Side-chain swaps in a minibinder against a Halomonas protein

The target is the methyltransferase small N-terminal domain-containing protein from Halomonas.

Target sequence: MSAQDPACQLLARQRDDYTALWVVGPPLDSWLVDQSAGVVSGDFEALNEWSAKNKQARTPFDLAEGELMGKEIVLFWPKAHQLGIWWLKWLCEQLPSGTPFEVVGEHQGGIKRVPKMLEELGMPCDKRDNARRCSLFATHTIAPESASESAWQNFEALGLTLVSHPGVFGHGKVDEGTLLMLESIESSLPKKAA

Starting binder sequence: GRIVIPILLGVDLKKSLKEILEEARKEVEEEFDKEIKKLKSEEQKEVLEDAKKRAILAAMALNLQRRLKGKNGFWPIKVIIDLPN

Computed backbone of the complex, before any changes:
Amino acid sequence: MSAQDPACQLLARQRDDYTALWVVGPPLDSWLVDQSAGVVSGDFEALNEWSAKNKQARTPFDLAEGELMGKEIVLFWPKAHQLGIWWLKWLCEQLPSGTPFEVVGEHQGGIKRVPKMLEELGMPCDKRDNARRCSLFATHTIAPESASESAWQNFEALGLTLVSHPGVFGHGKVDEGTLLMLESIESSLPKKAA
Amino acid sequence: GRIVIPILLGVDLKKSLKEILEEARKEVEEEFDKEIKKLKSEEQKEVLEDAKKRAILAAMALNLQRRLKGKNGFWPIKVIIDLPN
């Protein structure tokens, strides 16, 4: 089978064989599922697709210690730049300083901003390929100067102080209209601990 | 003191709305109950029990909002609570 996603087509040009590929935040692409040993994603569709093919599927929050060690790591750059920055910092937290990885994405998805973002984090940037309106960059982890937590967003709701991950859509806010809808749905309100 | 309670919210679009809302409630209950069991002060427990009720509503609202916008995935929140001494 052949890669259908443009960023996956760019990856398919790089190597004849991926020996221990783990992909972070990937699109759904059958070639990519076949070529990779595992996925790290917050997307249920991706987690389900890799699991259905007997591949390792993890969220960034249930990854086992050392599980990414020795793997070829490719980050797919997300359209939400704060999520991308979070992924970069997160990888630096999960891996020893100096661990190589690559970043791939479409020009329309903002991949062109990655060199500046790597520079701002103090990480190197080597352009490996540029085709199909996608770019592929190589870098390595560093000892993080700021925690991935810095990309999270604070907000207030129902008298609580909350912090949401940058992958949360809706700007980390609870709408009053949503609370009214919950009442009309007749969802059980919490009453008892176990 | 200040405690931070992580809640792993998720919307799986293959599930019913009722299931998604109940999962939000259950996740909050599990994480808050772990913290409540650690406390010795009845005043601190009361503060955390009250925060739990409000956190359940917030989590259900966030999952409903994500469901309505077609968001599919896991992305956590954290609840920050100042406990009395």

Every structure and binding outcome here is computed rather than measured.

The first design puts glycine in place of the binder's Ala61, glutamate in place of Leu62, leucine in place of Lys71 and leucine in place of Ile77. Ala61 grazes the target around Thr178, while the others touch its Val174, Phe169 and Ser164, respectively. Do these swaps weaken the predicted interaction?

Yes, greatly, and no reliable bound arrangement emerges. Glycine may loosen the helix and glutamate may put charge against a nonpolar surface, but no swap can be singled out.

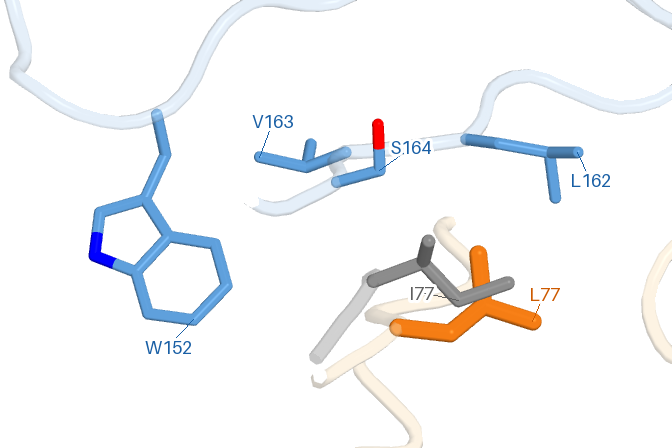
Leucine in place of Ile77 near the target's Val163 and Ser164, with the old side chain gray, the new one orange and target residues blue. Each close-up shows one of several predicted models, with close polar atoms joined by dashes; only those that persist from model to model count as bonds in the text.

The next design has phenylalanine in place of Arg54, histidine in place of Leu64, leucine in place of Asn72 and leucine in place of Lys78. Arg54 hydrogen-bonds to the target backbone at Leu158 and Gly159, Leu64 lies against the target's Thr178, Met181, Leu182 and Ile185, Asn72 skims its Phe44 region, and Lys78 forms a salt bridge with its Glu149. How does predicted affinity change?

It falls. Those hydrogen bonds and the salt bridge disappear, and His64 keeps only Thr178 and Met181. New nonpolar contacts apparently cannot compensate, so the starting sequence remains the parent.

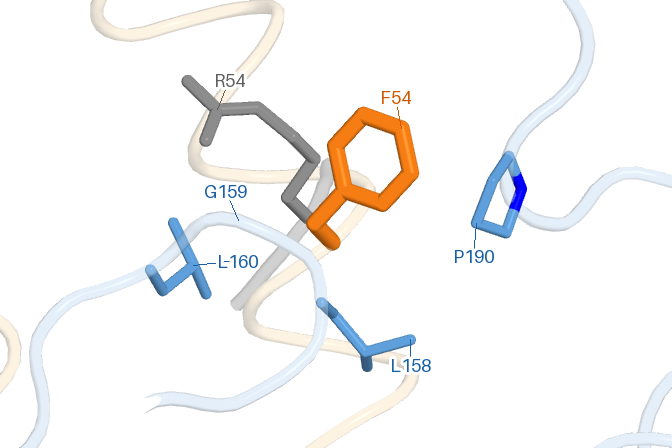
Phenylalanine in place of Arg54, with the target's Leu158, Gly159, Leu160 and Pro190.

Does tryptophan in place of the binder's Leu64, on that same helical patch, help or harm predicted binding?

Neither, really. Trp64 keeps leucine's partners, while the binder's Leu68 loses the target's Met181. The patch seems to accept extra bulk without rewarding it.

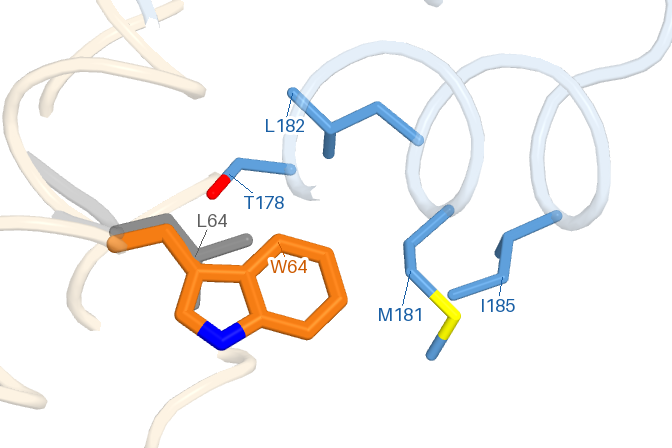
Tryptophan in place of Leu64, with the target's Thr178, Met181, Leu182 and Ile185.

The binder's helical Ile56 has no lasting target contact. How does a design with methionine in its place fare against the parent sequence?

About equally, in the prediction. Methionine finds no steady partner either, which probably explains the tie.

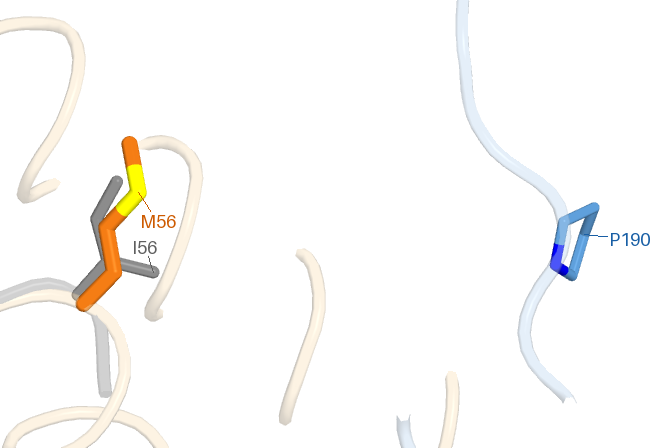
Methionine in place of Ile56, with the target's Pro190.

The binder's loop residue Lys71 rests on the target's Phe169. Does tyrosine in its place improve predicted affinity?

No, affinity is steady. Tyr71 makes no persistent contact, but the binder's Asn72 gains a backbone hydrogen bond with the target's Phe44, and its Trp75 meets the target's Pro60 and Trp87. Gains and losses may cancel.

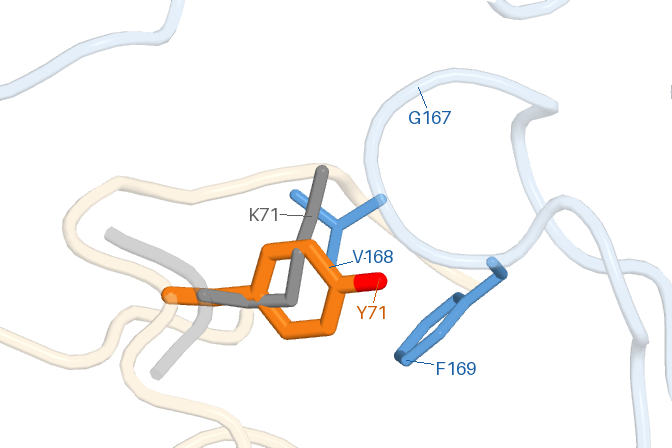
Tyrosine in place of Lys71, with the target's Gly167, Val168 and Phe169.

Does tyrosine in place of Lys14, a binder loop residue without a regular target partner, weaken the predicted interaction?

No, it is essentially unaffected. Tyr14 touches and hydrogen-bonds to the target's Glu45, but such a bond may do little more than replace one with water.

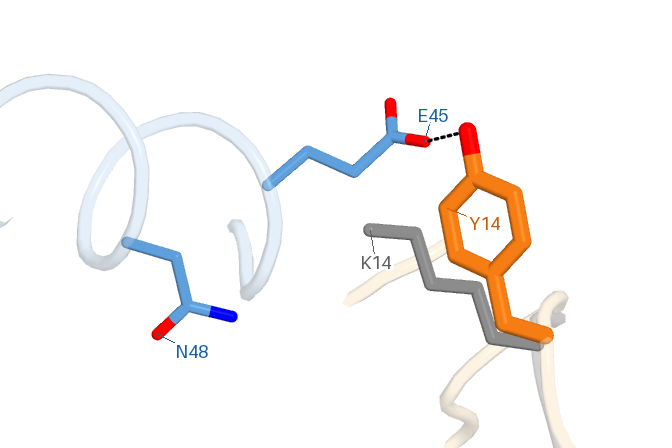
Tyrosine in place of Lys14, with the target's Glu45 and Asn48.

Val11, on the binder's first strand, just brushes the target's Phe44. What happens to predicted affinity with isoleucine in its place?

It holds steady. Isoleucine also only brushes the ring, so its extra carbon probably buries little.

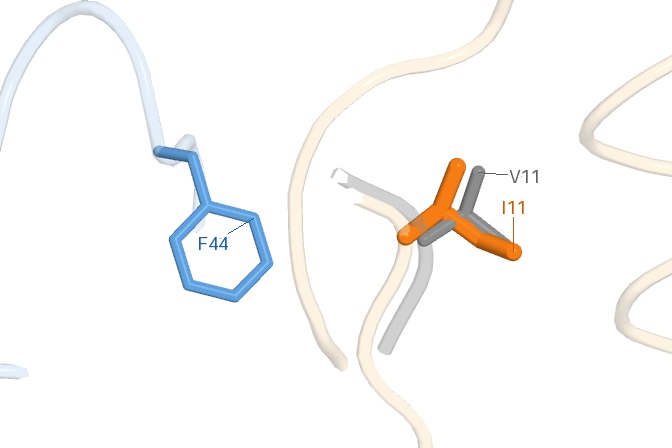
Isoleucine in place of Val11, with the target's Phe44.

Lys69, at the end of the binder's second helix, leans on the target's Phe169. Does asparagine in its place help or harm predicted binding?

It helps, and this design becomes the parent sequence. Asn69 keeps the Phe169 contact, and a short, neutral side chain may suit the ring's surroundings better. The binder's Trp75 again reaches the target's Pro60 and Trp87, but it also does so in designs that bring no gain, so the contacts leave the cause unclear.

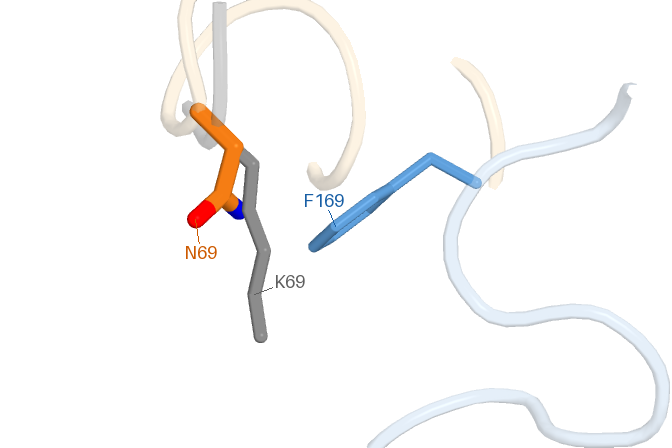
Asparagine in place of Lys69, with the target's Phe169.

How does a design with arginine in place of Lys45, a helical binder residue lying away from the target, compare with the parent sequence?

It is predicted to fare about equally. The charge is conserved, and arginine stays clear of the target too.

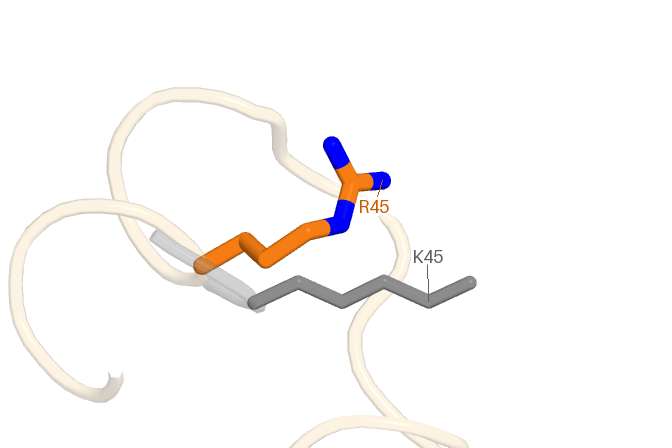
Arginine in place of Lys45, with no target residue close enough to draw.

Another design has methionine in place of Arg54, methionine in place of Gln65, tryptophan in place of Phe74 and leucine in place of Val79. Arg54 and Gln65 hydrogen-bond to the target backbone, the latter at Asp175. Phe74 touches the target's Phe44 and Leu47, and Val79 its Leu160 and Leu162. Does predicted affinity improve?

No, it drops. Neither methionine keeps those hydrogen bonds, and Trp74 loses Leu47, while Leu79 retains valine's partners. The lost bonds are a plausible cause, though none is tested alone.

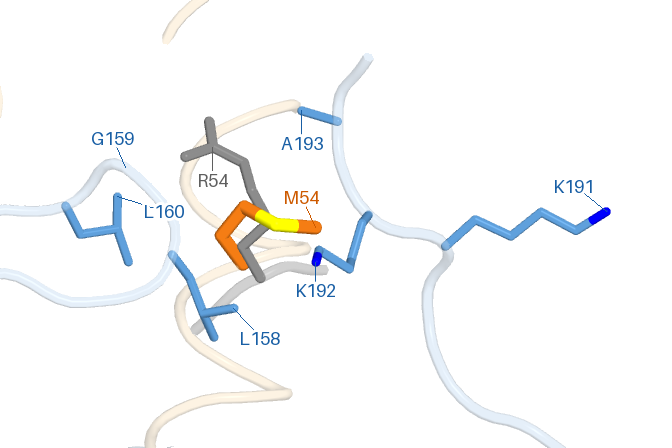
Methionine in place of Arg54, with the target's Leu158, Gly159, Leu160 and Lys192.

With Asn69 now in the binder, does tyrosine in place of Lys71, which still touches the target's Phe169, weaken the predicted interaction?

Yes, it does. Tyr71 keeps that contact and the binder's Asn72 again bonds to the target's Phe44 backbone, so the contacts do not explain the decline. The swap's effect seems to depend on its neighbors.

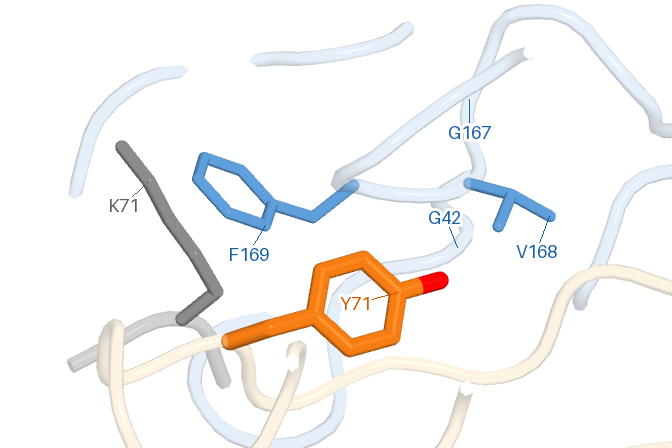
Tyrosine in place of Lys71, with the target's Gly42, Gly167, Val168 and Phe169.

The binder's loop residue Asp12 sits against the target's Phe44. How does predicted affinity respond to proline in its place?

It holds steady. Pro12 stays on Phe44, and the binder's Leu13 picks up the target's Glu45. This contact apparently does not need a negative charge.

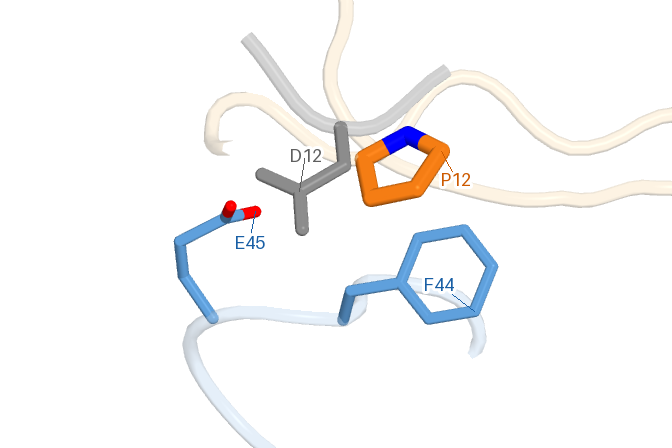
Proline in place of Asp12, with the target's Phe44 and Glu45.

Now take valine in place of Ala58, lysine in place of Met60, tyrosine in place of Lys71 and glutamine in place of Trp75. Ala58 scarcely reaches the target's Leu158 and Leu162, Met60 touches its Leu182, Lys71 touches its Phe169, and Trp75 is wedged among residues including its Phe61, Trp87 and His165. Does the combination help or harm predicted binding?

It helps, and all four swaps pass into the parent sequence. Val58 meets the target's Ala157 and Leu158, and Lys60 keeps Leu182 while adding a salt bridge to Glu186. Tyr71 shifts to Val168, and Gln75 trades extensive packing for a hydrogen bond to the His165 backbone. Closer helix packing and new polar pairings may contribute, but the credit cannot be divided.

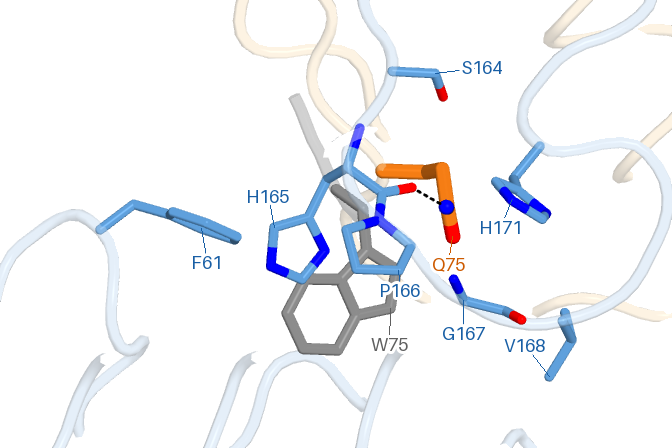
Glutamine in place of Trp75, with the target's Phe61, His165, Gly167 and Val168.

The binder's helical Arg66 makes only glancing contact with the target's Phe169 and His171. How does a design with alanine in its place fare against the parent sequence?

It fares better in the prediction and becomes the new parent. Ala66 and Tyr71 both settle against Phe169, while Tyr71 and Gln75 hydrogen-bond to the target backbone at Gly167 and Phe169, respectively. Removing a long, charged side chain probably lets this target loop nestle closer.

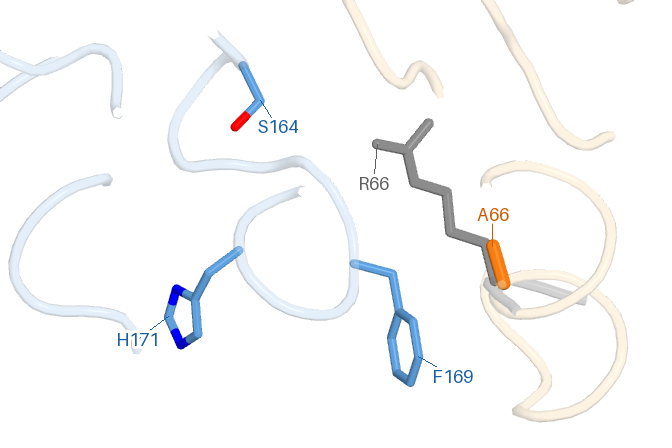
Alanine in place of Arg66, with the target's Ser164, Phe169 and His171.

Does isoleucine in place of the binder's Val58, which touches the target's Ala157 and Leu158, improve predicted affinity?

No, it is steady. Ile58 also reaches the target's Leu160 and Leu162, but the binder's Arg54 loses its bond to Gly159 and its Val79 loses Leu160. The changes may offset each other, and valine stays.

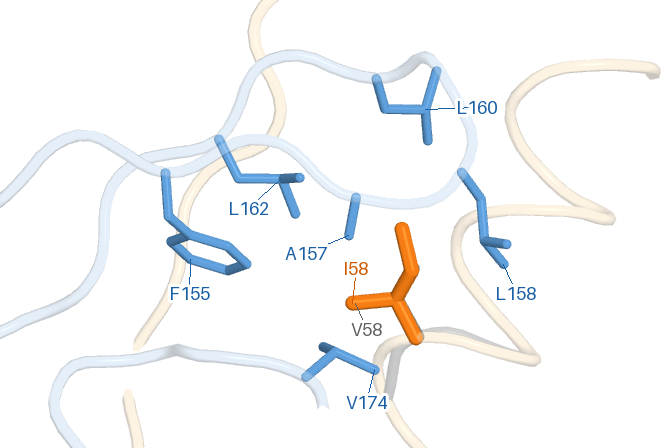
Isoleucine in place of Val58, with the target's Ala157, Leu158, Leu160 and Leu162.

The best design, predicted to bind far better than the start, carries Val58, Lys60, Ala66, Asn69, Tyr71 and Gln75.

Final binder sequence: GRIVIPILLGVDLKKSLKEILEEARKEVEEEFDKEIKKLKSEEQKEVLEDAKKRAILVAKALNLQARLNGYNGFQPIKVIIDLPN

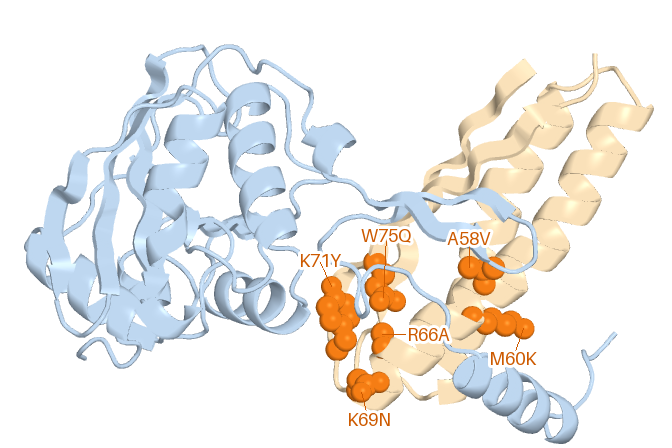
The final complex, with the target pale blue, the binder pale orange and side chains that differ from the start as orange spheres.

Against this target, the predictions favor a binder strand whose Pro76, Lys78 and Ile80 pair backbone to backbone with the target's His165, Val163 and Thr161, with Phe74 covering the target's Phe44. Alongside it they favor nonpolar helix residues: Val58 by the target's Leu158, Leu62 by its Val174 and Leu64 by its Met181 and Leu182. The clearest single gains come from short, uncharged side chains at binder positions 66 and 69, beside the target's Phe169.

With evidence only from combined swaps, the predictions also favor Arg54, Gln65, Tyr71 and Gln75 bonding to the target backbone, and Lys60 and Lys78 facing the target's Glu186 and Glu149. They argue against trading such polar anchors for nonpolar groups, crowding Phe169 with long, charged side chains, or adding Tyr71 without regard to its neighbors. Extra bulk at positions 11, 58 or 64 beyond the final residues brings no predicted gain.